Side-chain recognition between a minibinder and a VOC domain-containing protein

The starting design is a helical minibinder of 63 residues that rests its second and third helices against the strands and loops of its target, a VOC domain-containing protein. The structures and binding effects described here come from a prediction model, so they are plausible estimates and not measurements.

Target sequence: MNNVINWFEIPVADMDRAVAFYEPVMQVSLRRETMDCAELAVFPHQDPAPGGALAKFEGIAPSAQGAIIYLHTDHLAATLERVASAGGACVFGPLTLPNDIGTIALFTDSEGNRVGLHQPA

Starting design: DEEFYIKLAERLRRRAESARNIKLAREARAFGVEAKGSTSPSNKIRLLRMGNAGIAELQKRLQ

Modelled complex:
């Protein structure tokens, strides 16, 4: 069975602000790709896992009520501390799920998106 | 001569727009070329997302 996700985008209003939030929160370096009409900040990616980016394009905008993308973390509590330090907020969880699924939480990012975190068991 | 100044300003403006449009076209084309050579679904989508945005913007400018 093929994975359903081939690419994800997290909409942003201010790319500099969003990069300043996500790099320390996720402890990654984002690769910027910019034209005068569109911007991406690309998360580290290794095939066959799906890749994704912070995205600024005409026709998309941040939302607290849209689809939820769960980002991976090995240390959920520490990640939430970095969310708070970067000006975001935890809005759900942490919640440990049964059957060794792991722990999840939701946070609001610098742009106003609602984004998930998943720490596998 | 006022007419000369107006014509010169218009010529310089058109040259600037053309240079920006050529740059955008080259960038959009480059994304498409790189996408053609990629075997990664994620990378193909990323590259074509950028290339399509450039094409869409050029179509708006050249209406």
């Amino acid at each position: 069975m093929n994975n359903v996700i081939n690419w994800f985008e997290i909409p942003v209003a201010d790319m500099d602000r969003a990069v300043a939030f996500y790099e320390p929160v996720m402890q990654v370096s984002l690769r910027r790709e910019t034209m005068d009409c569109a911007e991406l900040a690309v998360f580290p990616h290794q095939d066959p896992a799906p890749g994704g980016a912070l995205a600024k394009f005409e026709g998309i905008a941040p939302s607290a009520q849209g689809a939820i993308i769960y980002l991976h973390t090995d240390h959920l509590a520490a990640t939430l501390e970095r969310v708070a330090s970067a000006g975001g907020a935890c809005v759900f969880g942490p919640l440990t799920l049964p059957n060794d699924i792991g722990t999840i939480a939701l946070f609001t990012d610098s742009e106003g998106n609602r984004v998930g975190l998943h720490q596998p068991a | 001569d006022e007419e000369f100044y107006i014509k010169l300003a218009e010529r310089l403006r058109r040259r600037a727009e053309s240079a920006r449009n050529i740059k955008l076209a080259r960038e959009a084309r480059a994304f498409g070329v790189e996408a053609k050579g990629s075997t990664s679904p994620s990378n193909k989508i990323r590259l074509l997302r950028m290339g399509n945005a450039g094409i869409a913007e050029l179509q708006k400018r050249l209406q």

Helix 3 supplies most of the interface. Its Ile45, Arg46, Arg49, Met50 and Ala53 cover a surface that includes target Trp7, Leu40 and Phe57, while its Arg46, Arg49, Lys60 and Arg61 pair with acidic target residues. Helix 2 gathers Leu24, Glu27 and Phe31 around target Met35, and Ser40 reaches the target from the connecting loop. Each design is made from, and compared with, the best so far, called the baseline.

1. S40A removes the hydroxyl from the loop serine that hydrogen-bonds to target Asp47. Predicted binding is much weaker, and the change is dropped. The model cannot place the binder reliably, which suggests that a polar partner for target Asp47 helps to anchor the loop.

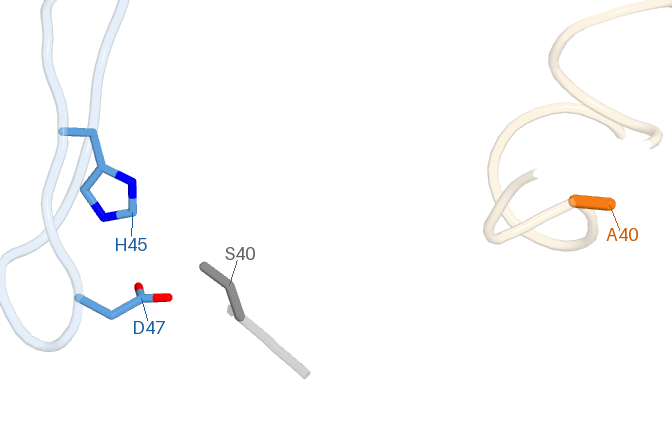
S40A is overlaid on the baseline pose near target His45 and Asp47, with the old side chain in gray, the new one in orange and target residues in blue. In every panel, a dashed line is a polar contact in that particular model; the text counts only contacts that most of the models share.

2. L24F puts an aromatic ring where leucine touches target Met35. This design is predicted to bind worse. The ring also reaches target Asp36 and Cys37, but binder Glu27 loses its contact with target Met35, so the added bulk may disturb the seating of helix 2.

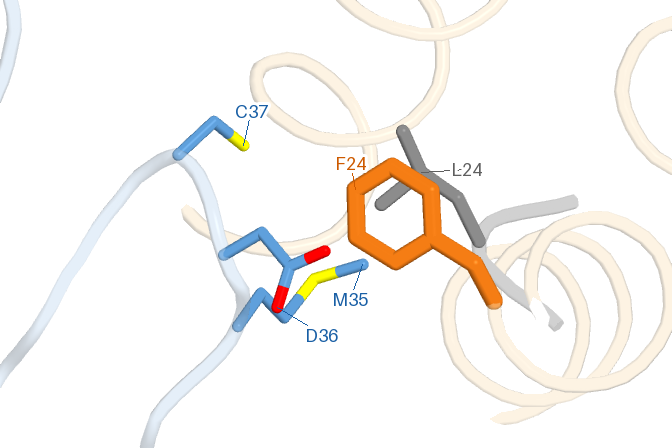
L24F is shown with target Met35, Asp36 and Cys37.

3. F31K/S40Y replaces the phenylalanine lying against target Met35 and the serine bonded to target Asp47. By the model, the design is far less likely to bind. No dependable arrangement emerges. Lysine may cover methionine poorly, and tyrosine may be too long for the serine's bond, but their effects cannot be separated.

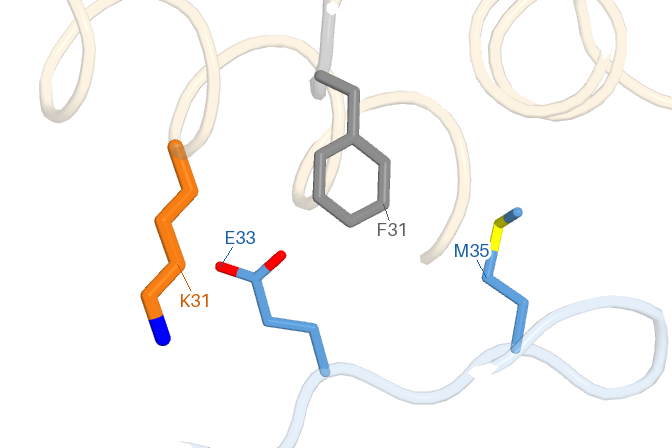
F31K is overlaid on the baseline pose beside target Glu33 and Met35.

4. R46Y/R49L/A53M alters the middle of helix 3. Binder Arg46 lies on target Trp7, Leu40 and Val42 and pairs with target Glu33; binder Arg49 pairs with target Glu9 and, like binder Ala53, touches target Phe57. Together the changes are expected to hurt greatly. The binder's position becomes uncertain, perhaps through crowding or loss of the bridge to target Glu9.

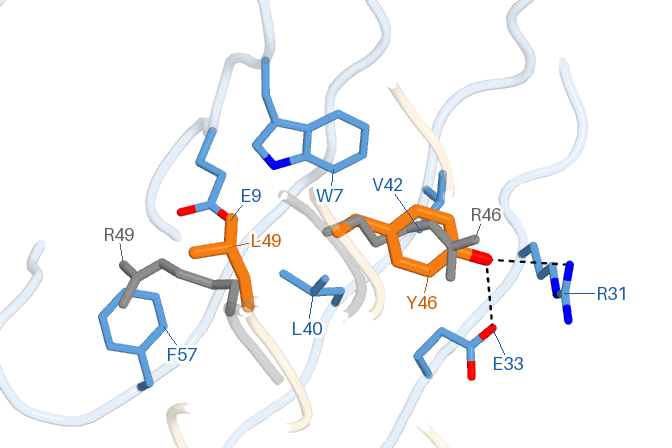
R46Y and R49L appear among target Trp7, Glu9, Glu33, Leu40 and Phe57.

5. S42N/E57W/R61H replaces a serine bonded to the backbone of target Asn6 and Gly51, a glutamate against target Cys37, and an arginine paired with target Asp36. Predicted binding is weaker. Binder Asn42 bonds to target Asp47 and the backbone of target Ala49 and Gly51, and the tryptophan still meets the cysteine, but the histidine makes no lasting contact. The new hydrogen bonds apparently fail to offset the lost salt bridge or altered packing.

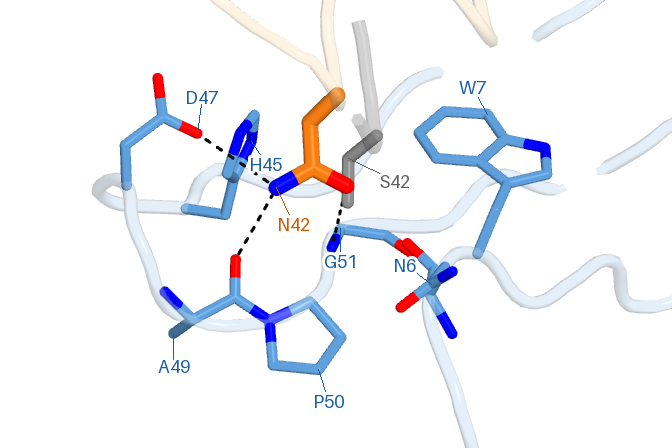
S42N is shown with target Asn6, His45, Asp47, Ala49, Pro50 and Gly51.

6. A19P/F31Y changes an alanine with no regular target contact and adds a hydroxyl to the ring on target Met35. The design is predicted to bind better and becomes the baseline. Binder Tyr31 keeps the methionine contact, and Pro19 stays off the target. The contacts do not explain the gain, which could come from either change.

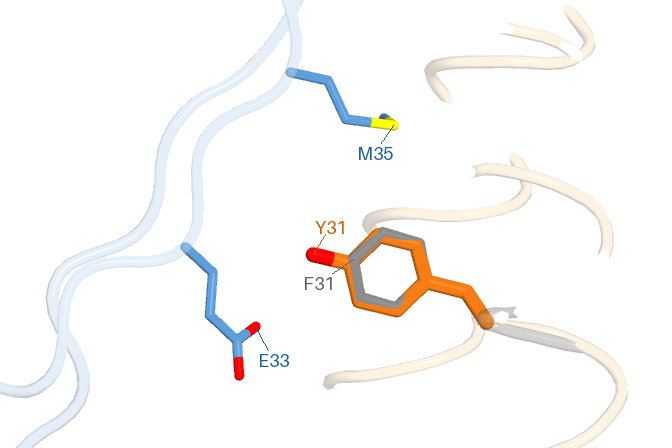
F31Y is shown beside target Glu33 and Met35.

7. S40A/R49S/A53E alters the serine bonded to target Asp47, the arginine on target Glu9 and Phe57, and the alanine on that same ring. Predicted binding is far weaker. The model finds no trustworthy placement. S40A has this effect alone in design 1, so little can be inferred about its companions.

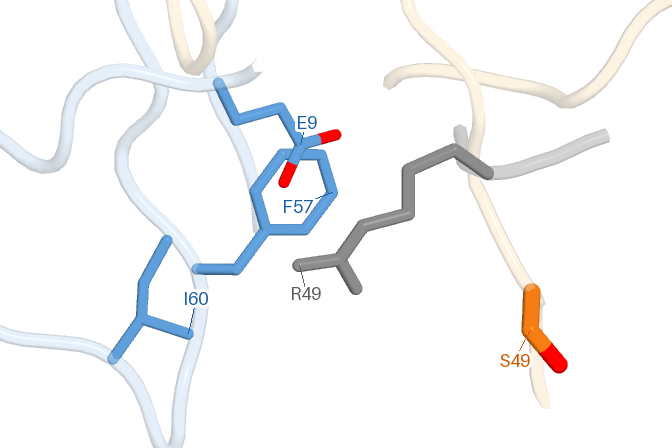
R49S is overlaid on the baseline pose near target Glu9, Phe57 and Ile60.

8. P41V replaces a proline at the start of helix 3 that has no consistent target contact. Predicted binding is essentially unchanged, and the baseline stands. The valine only grazes target Asn6, probably too lightly to matter.

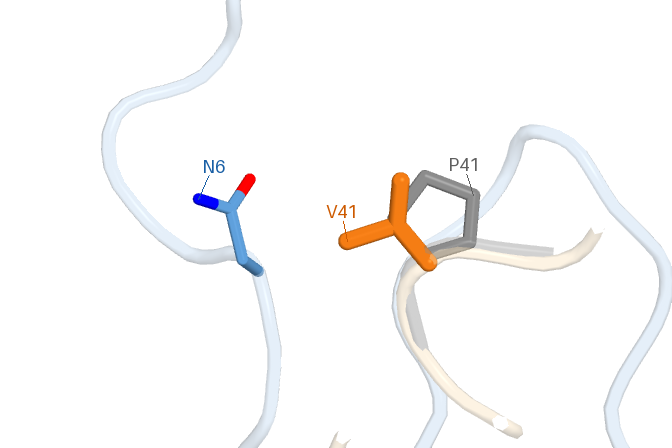
P41V is shown with target Asn6.

9. F4Y/P41V/L47A combines that valine with changes in helices 1 and 3; none of the old residues steadily touches the target. By the model, this design is more likely to bind, and all three changes are carried forward. Binder Val41 now rests on target Asn6, and binder Tyr31 gains a hydrogen bond to target Glu33. Since P41V alone is neutral, one or both companions seem necessary, perhaps to adjust how the helices settle.

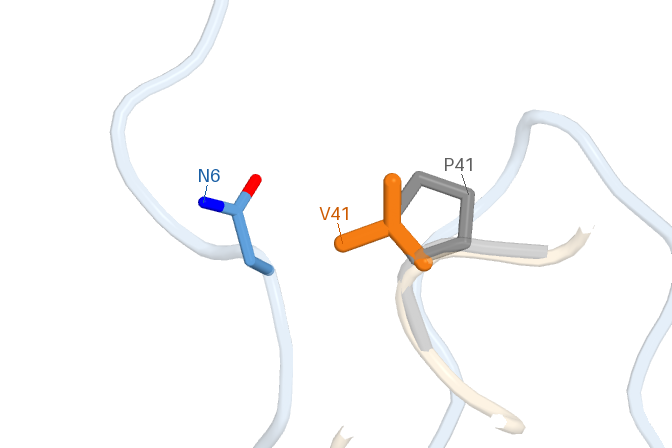
P41V appears next to target Asn6.

10. E27T/S42T/A53E changes the glutamate on target Met35, the serine that touches target Trp7 and bonds to target Asn6 and Gly51, and the alanine on target Phe57. The combination is expected to hurt. Binder Thr27 keeps its contact, while Thr42 retains only the glycine bond and trades target Trp7 for His45. Binder Glu53 touches target Ala38 and Phe57. Branching at position 42 or charge against nonpolar groups could be responsible.

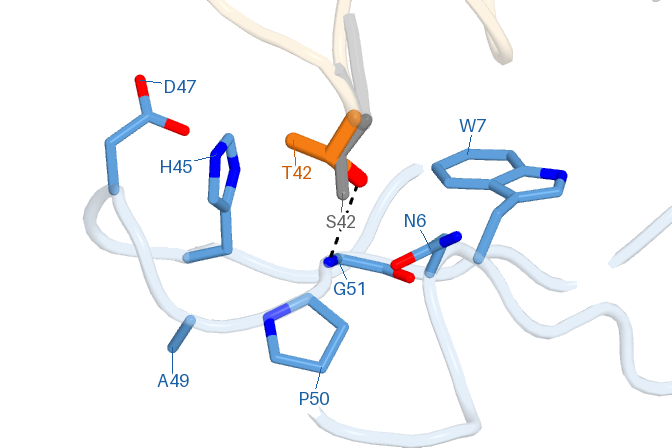
S42T is shown among target Asn6, Trp7, His45 and Gly51.

11. I45L exchanges the isoleucine on target Asn6 and Trp7 for its isomer. The design is predicted to bind about as well and is not adopted. Leucine meets the same partners, suggesting that either aliphatic shape can serve.

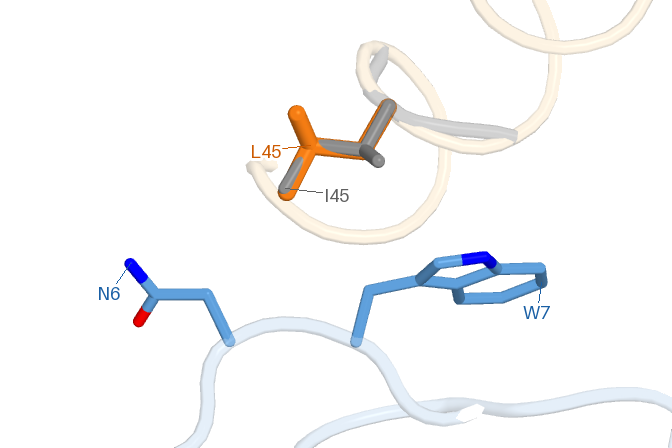
I45L is shown against target Asn6 and Trp7.

12. L24W/R61N replaces the leucine that now touches target Met35 and Cys37 and the arginine paired with target Asp36. Predicted binding is much weaker. The tryptophan meets target Met35 and Asp36 but misses the cysteine, and the asparagine has no stable partner. Binder Glu57 also ends up near target Asp36, so crowding and uncompensated negative charge may both contribute.

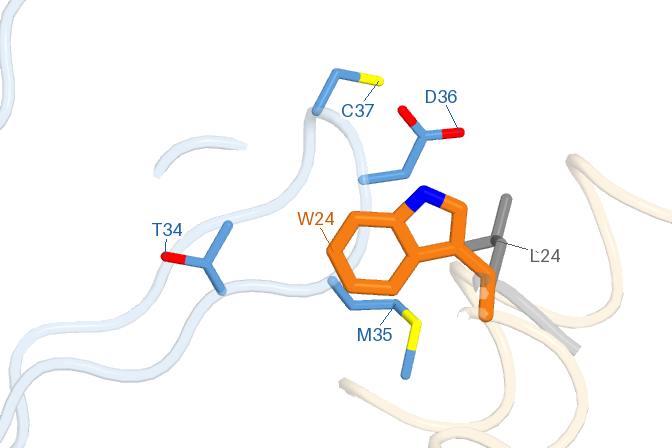
L24W is shown with target Thr34, Met35, Asp36 and Cys37.

13. G32L adds a side chain in helix 2 where glycine makes no regular target contact. Predicted binding is stronger, and the change joins the baseline. The leucine also stays off the target, although binder Ser42 gains contact with target His45. Leucine favors helices more than glycine does, so a steadier binder fold is a plausible cause.

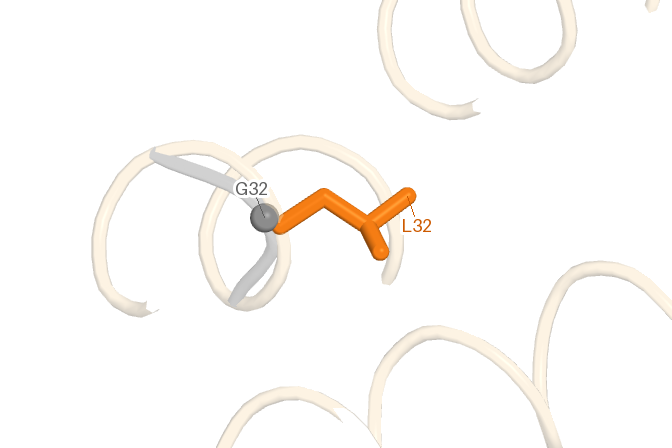
G32L is shown with no target residue near enough to draw.

14. R20N removes an arginine that lies against target Asp36 and forms a salt bridge with it. The change is expected neither to help nor to hurt, and is not kept. Asparagine only brushes the aspartate. This bridge seems dispensable, possibly because binder Arg61 can pair with the same carboxylate.

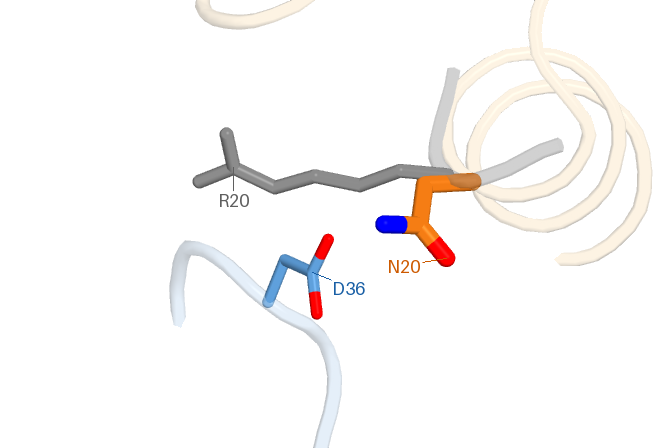
R20N is shown beside target Asp36.

15. Y31L/M50L replaces the tyrosine on target Glu33 and Met35 and the methionine nestled among target Glu33, Met35, Ala38, Leu40 and Phe57. The design is predicted to bind worse. Both leucines keep the packing partners, but the hydrogen bond to target Glu33 disappears, and binder Glu27 leaves target Met35. The lost ring and hydroxyl, or a poorer fit of branched leucine at position 50, may account for this.

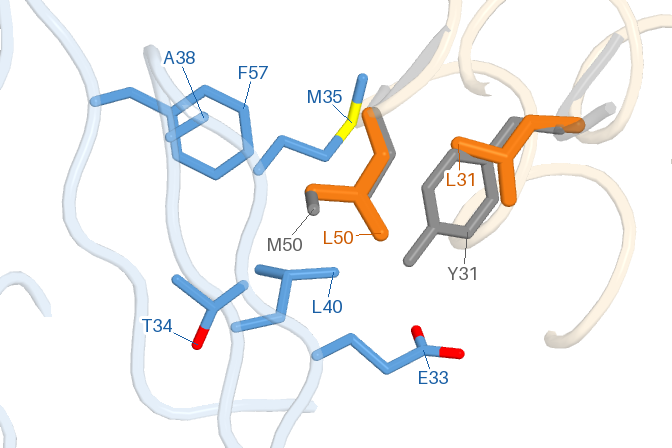
M50L and Y31L appear with target Glu33, Met35, Ala38, Leu40 and Phe57.

16. N43S/R49I changes an asparagine without a steady target partner and the arginine on target Glu9 and Phe57. By the model, binding is less likely. The isoleucine touches target Trp7 and Phe57 but cannot form the salt bridge, and binder Val41 and Ala53 lose their contacts. Loss of the charge pair is a likely cause, though it is not isolated.

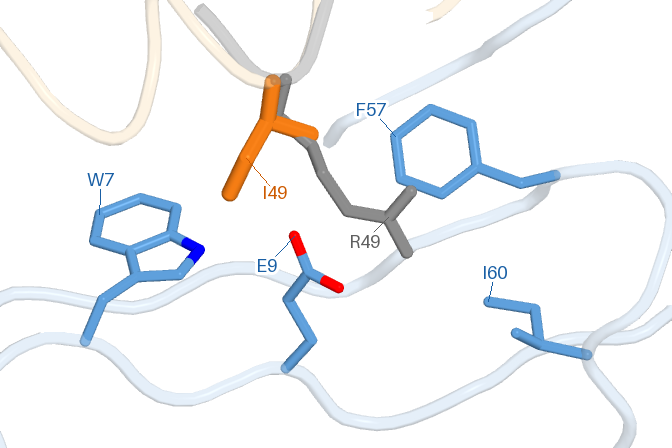
R49I is shown with target Trp7, Glu9, Phe57 and Ile60.

17. R46M/K60R replaces the arginine that spans target Trp7, Glu33, Leu40 and Val42, and the lysine paired with target Glu58. Predicted binding is about the same, so the baseline stays. Methionine preserves most of the packing, while binder Arg60 scarcely reaches its partner. Losing the bridge to target Glu33 may be balanced by relief of repulsion from nearby target Arg31.

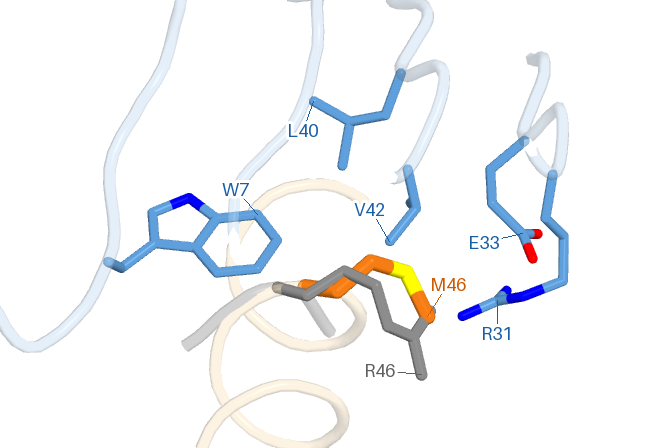
R46M is shown among target Trp7, Arg31, Glu33, Leu40 and Val42.

18. Y31K/E57W changes the tyrosine on target Glu33 and Met35 and the glutamate that touches target Cys37 near target Glu58. The pair is expected to hurt. Lysine forms a salt bridge with target Glu33 but gives up the methionine. Tryptophan keeps the cysteine contact, while binder Arg61 loses its bridge to target Asp36. The new charge pair seems insufficient to repay these losses.

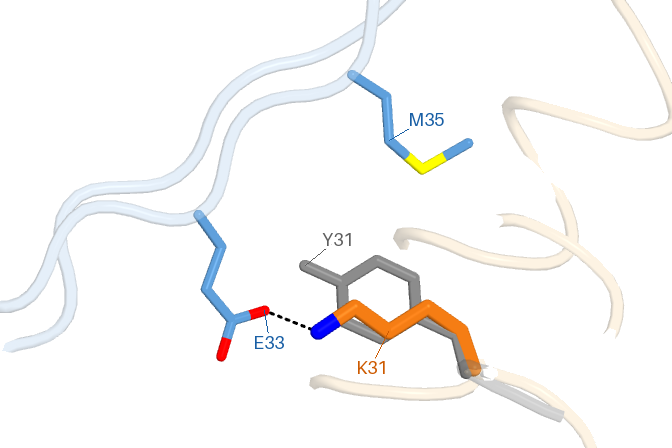
Y31K is shown beside target Glu33 and Met35.

19. S40N/R46M alters the serine bonded to target Asp47 and the arginine lying across target Trp7, Glu33, Leu40 and Val42. The design is predicted to bind much as the baseline does, and is not adopted. Asparagine preserves the hydrogen bond, and methionine again keeps most of the packing. Position 40 therefore appears to need a compact hydrogen-bond donor, which need not be serine.

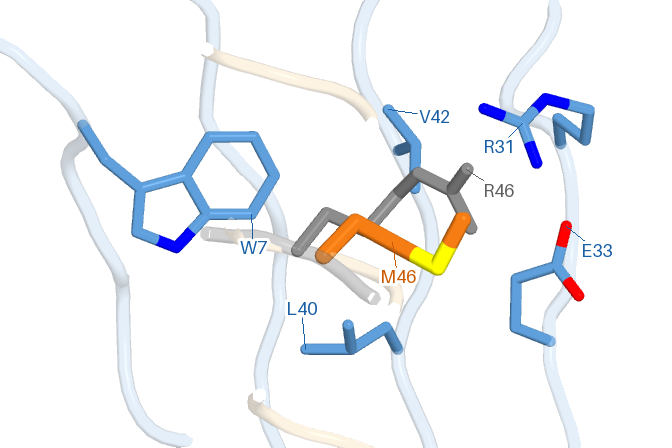
R46M appears with target Trp7, Arg31, Glu33, Leu40 and Val42.

The best design overall is design 13, which carries F4Y/A19P/F31Y/G32L/P41V/L47A. It is predicted to bind far better than the starting design, and the model is confident of its interface.

Final design: DEEYYIKLAERLRRRAESPRNIKLAREARAYLVEAKGSTSVSNKIRALRMGNAGIAELQKRLQ

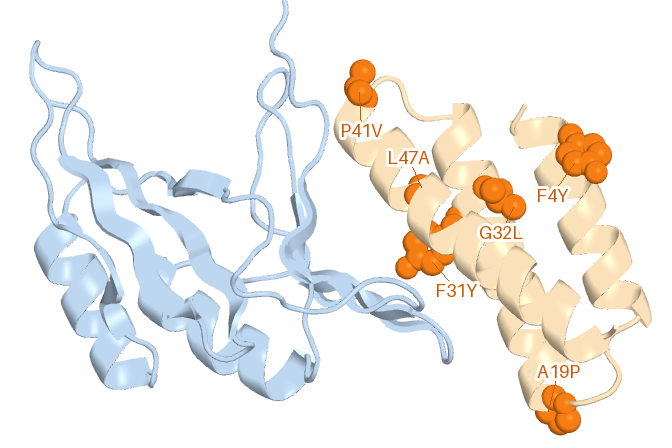
The final complex is shown with the target in pale blue, the binder in pale orange and side chains that differ from the start as orange spheres.

For this target, the predictions favor a binder that covers the nonpolar surface formed by target Trp7, Met35, Leu40 and Phe57 and offers polar partners to the surrounding acids. The clearest preference is a small donor at binder position 40, serine or asparagine, facing target Asp47. Position 45 accepts isoleucine or leucine, and position 46 a long, flexible arginine or methionine. Around target Met35, the model favors leucine at binder position 24 and tyrosine at 31, which can also bond to target Glu33. Designs with combined changes suggest keeping binder Ser42, Arg49, Met50, a small Ala53 and Arg61, whereas the salt bridges of binder Arg20 and Lys60 appear less important.

The predictions disfavor alanine at position 40 and aromatic bulk at 24 and, less certainly, loss of the ring at 31 or the positive charge at 49. They also reward attention to positions outside the interface, such as leucine in place of the helical glycine at 32.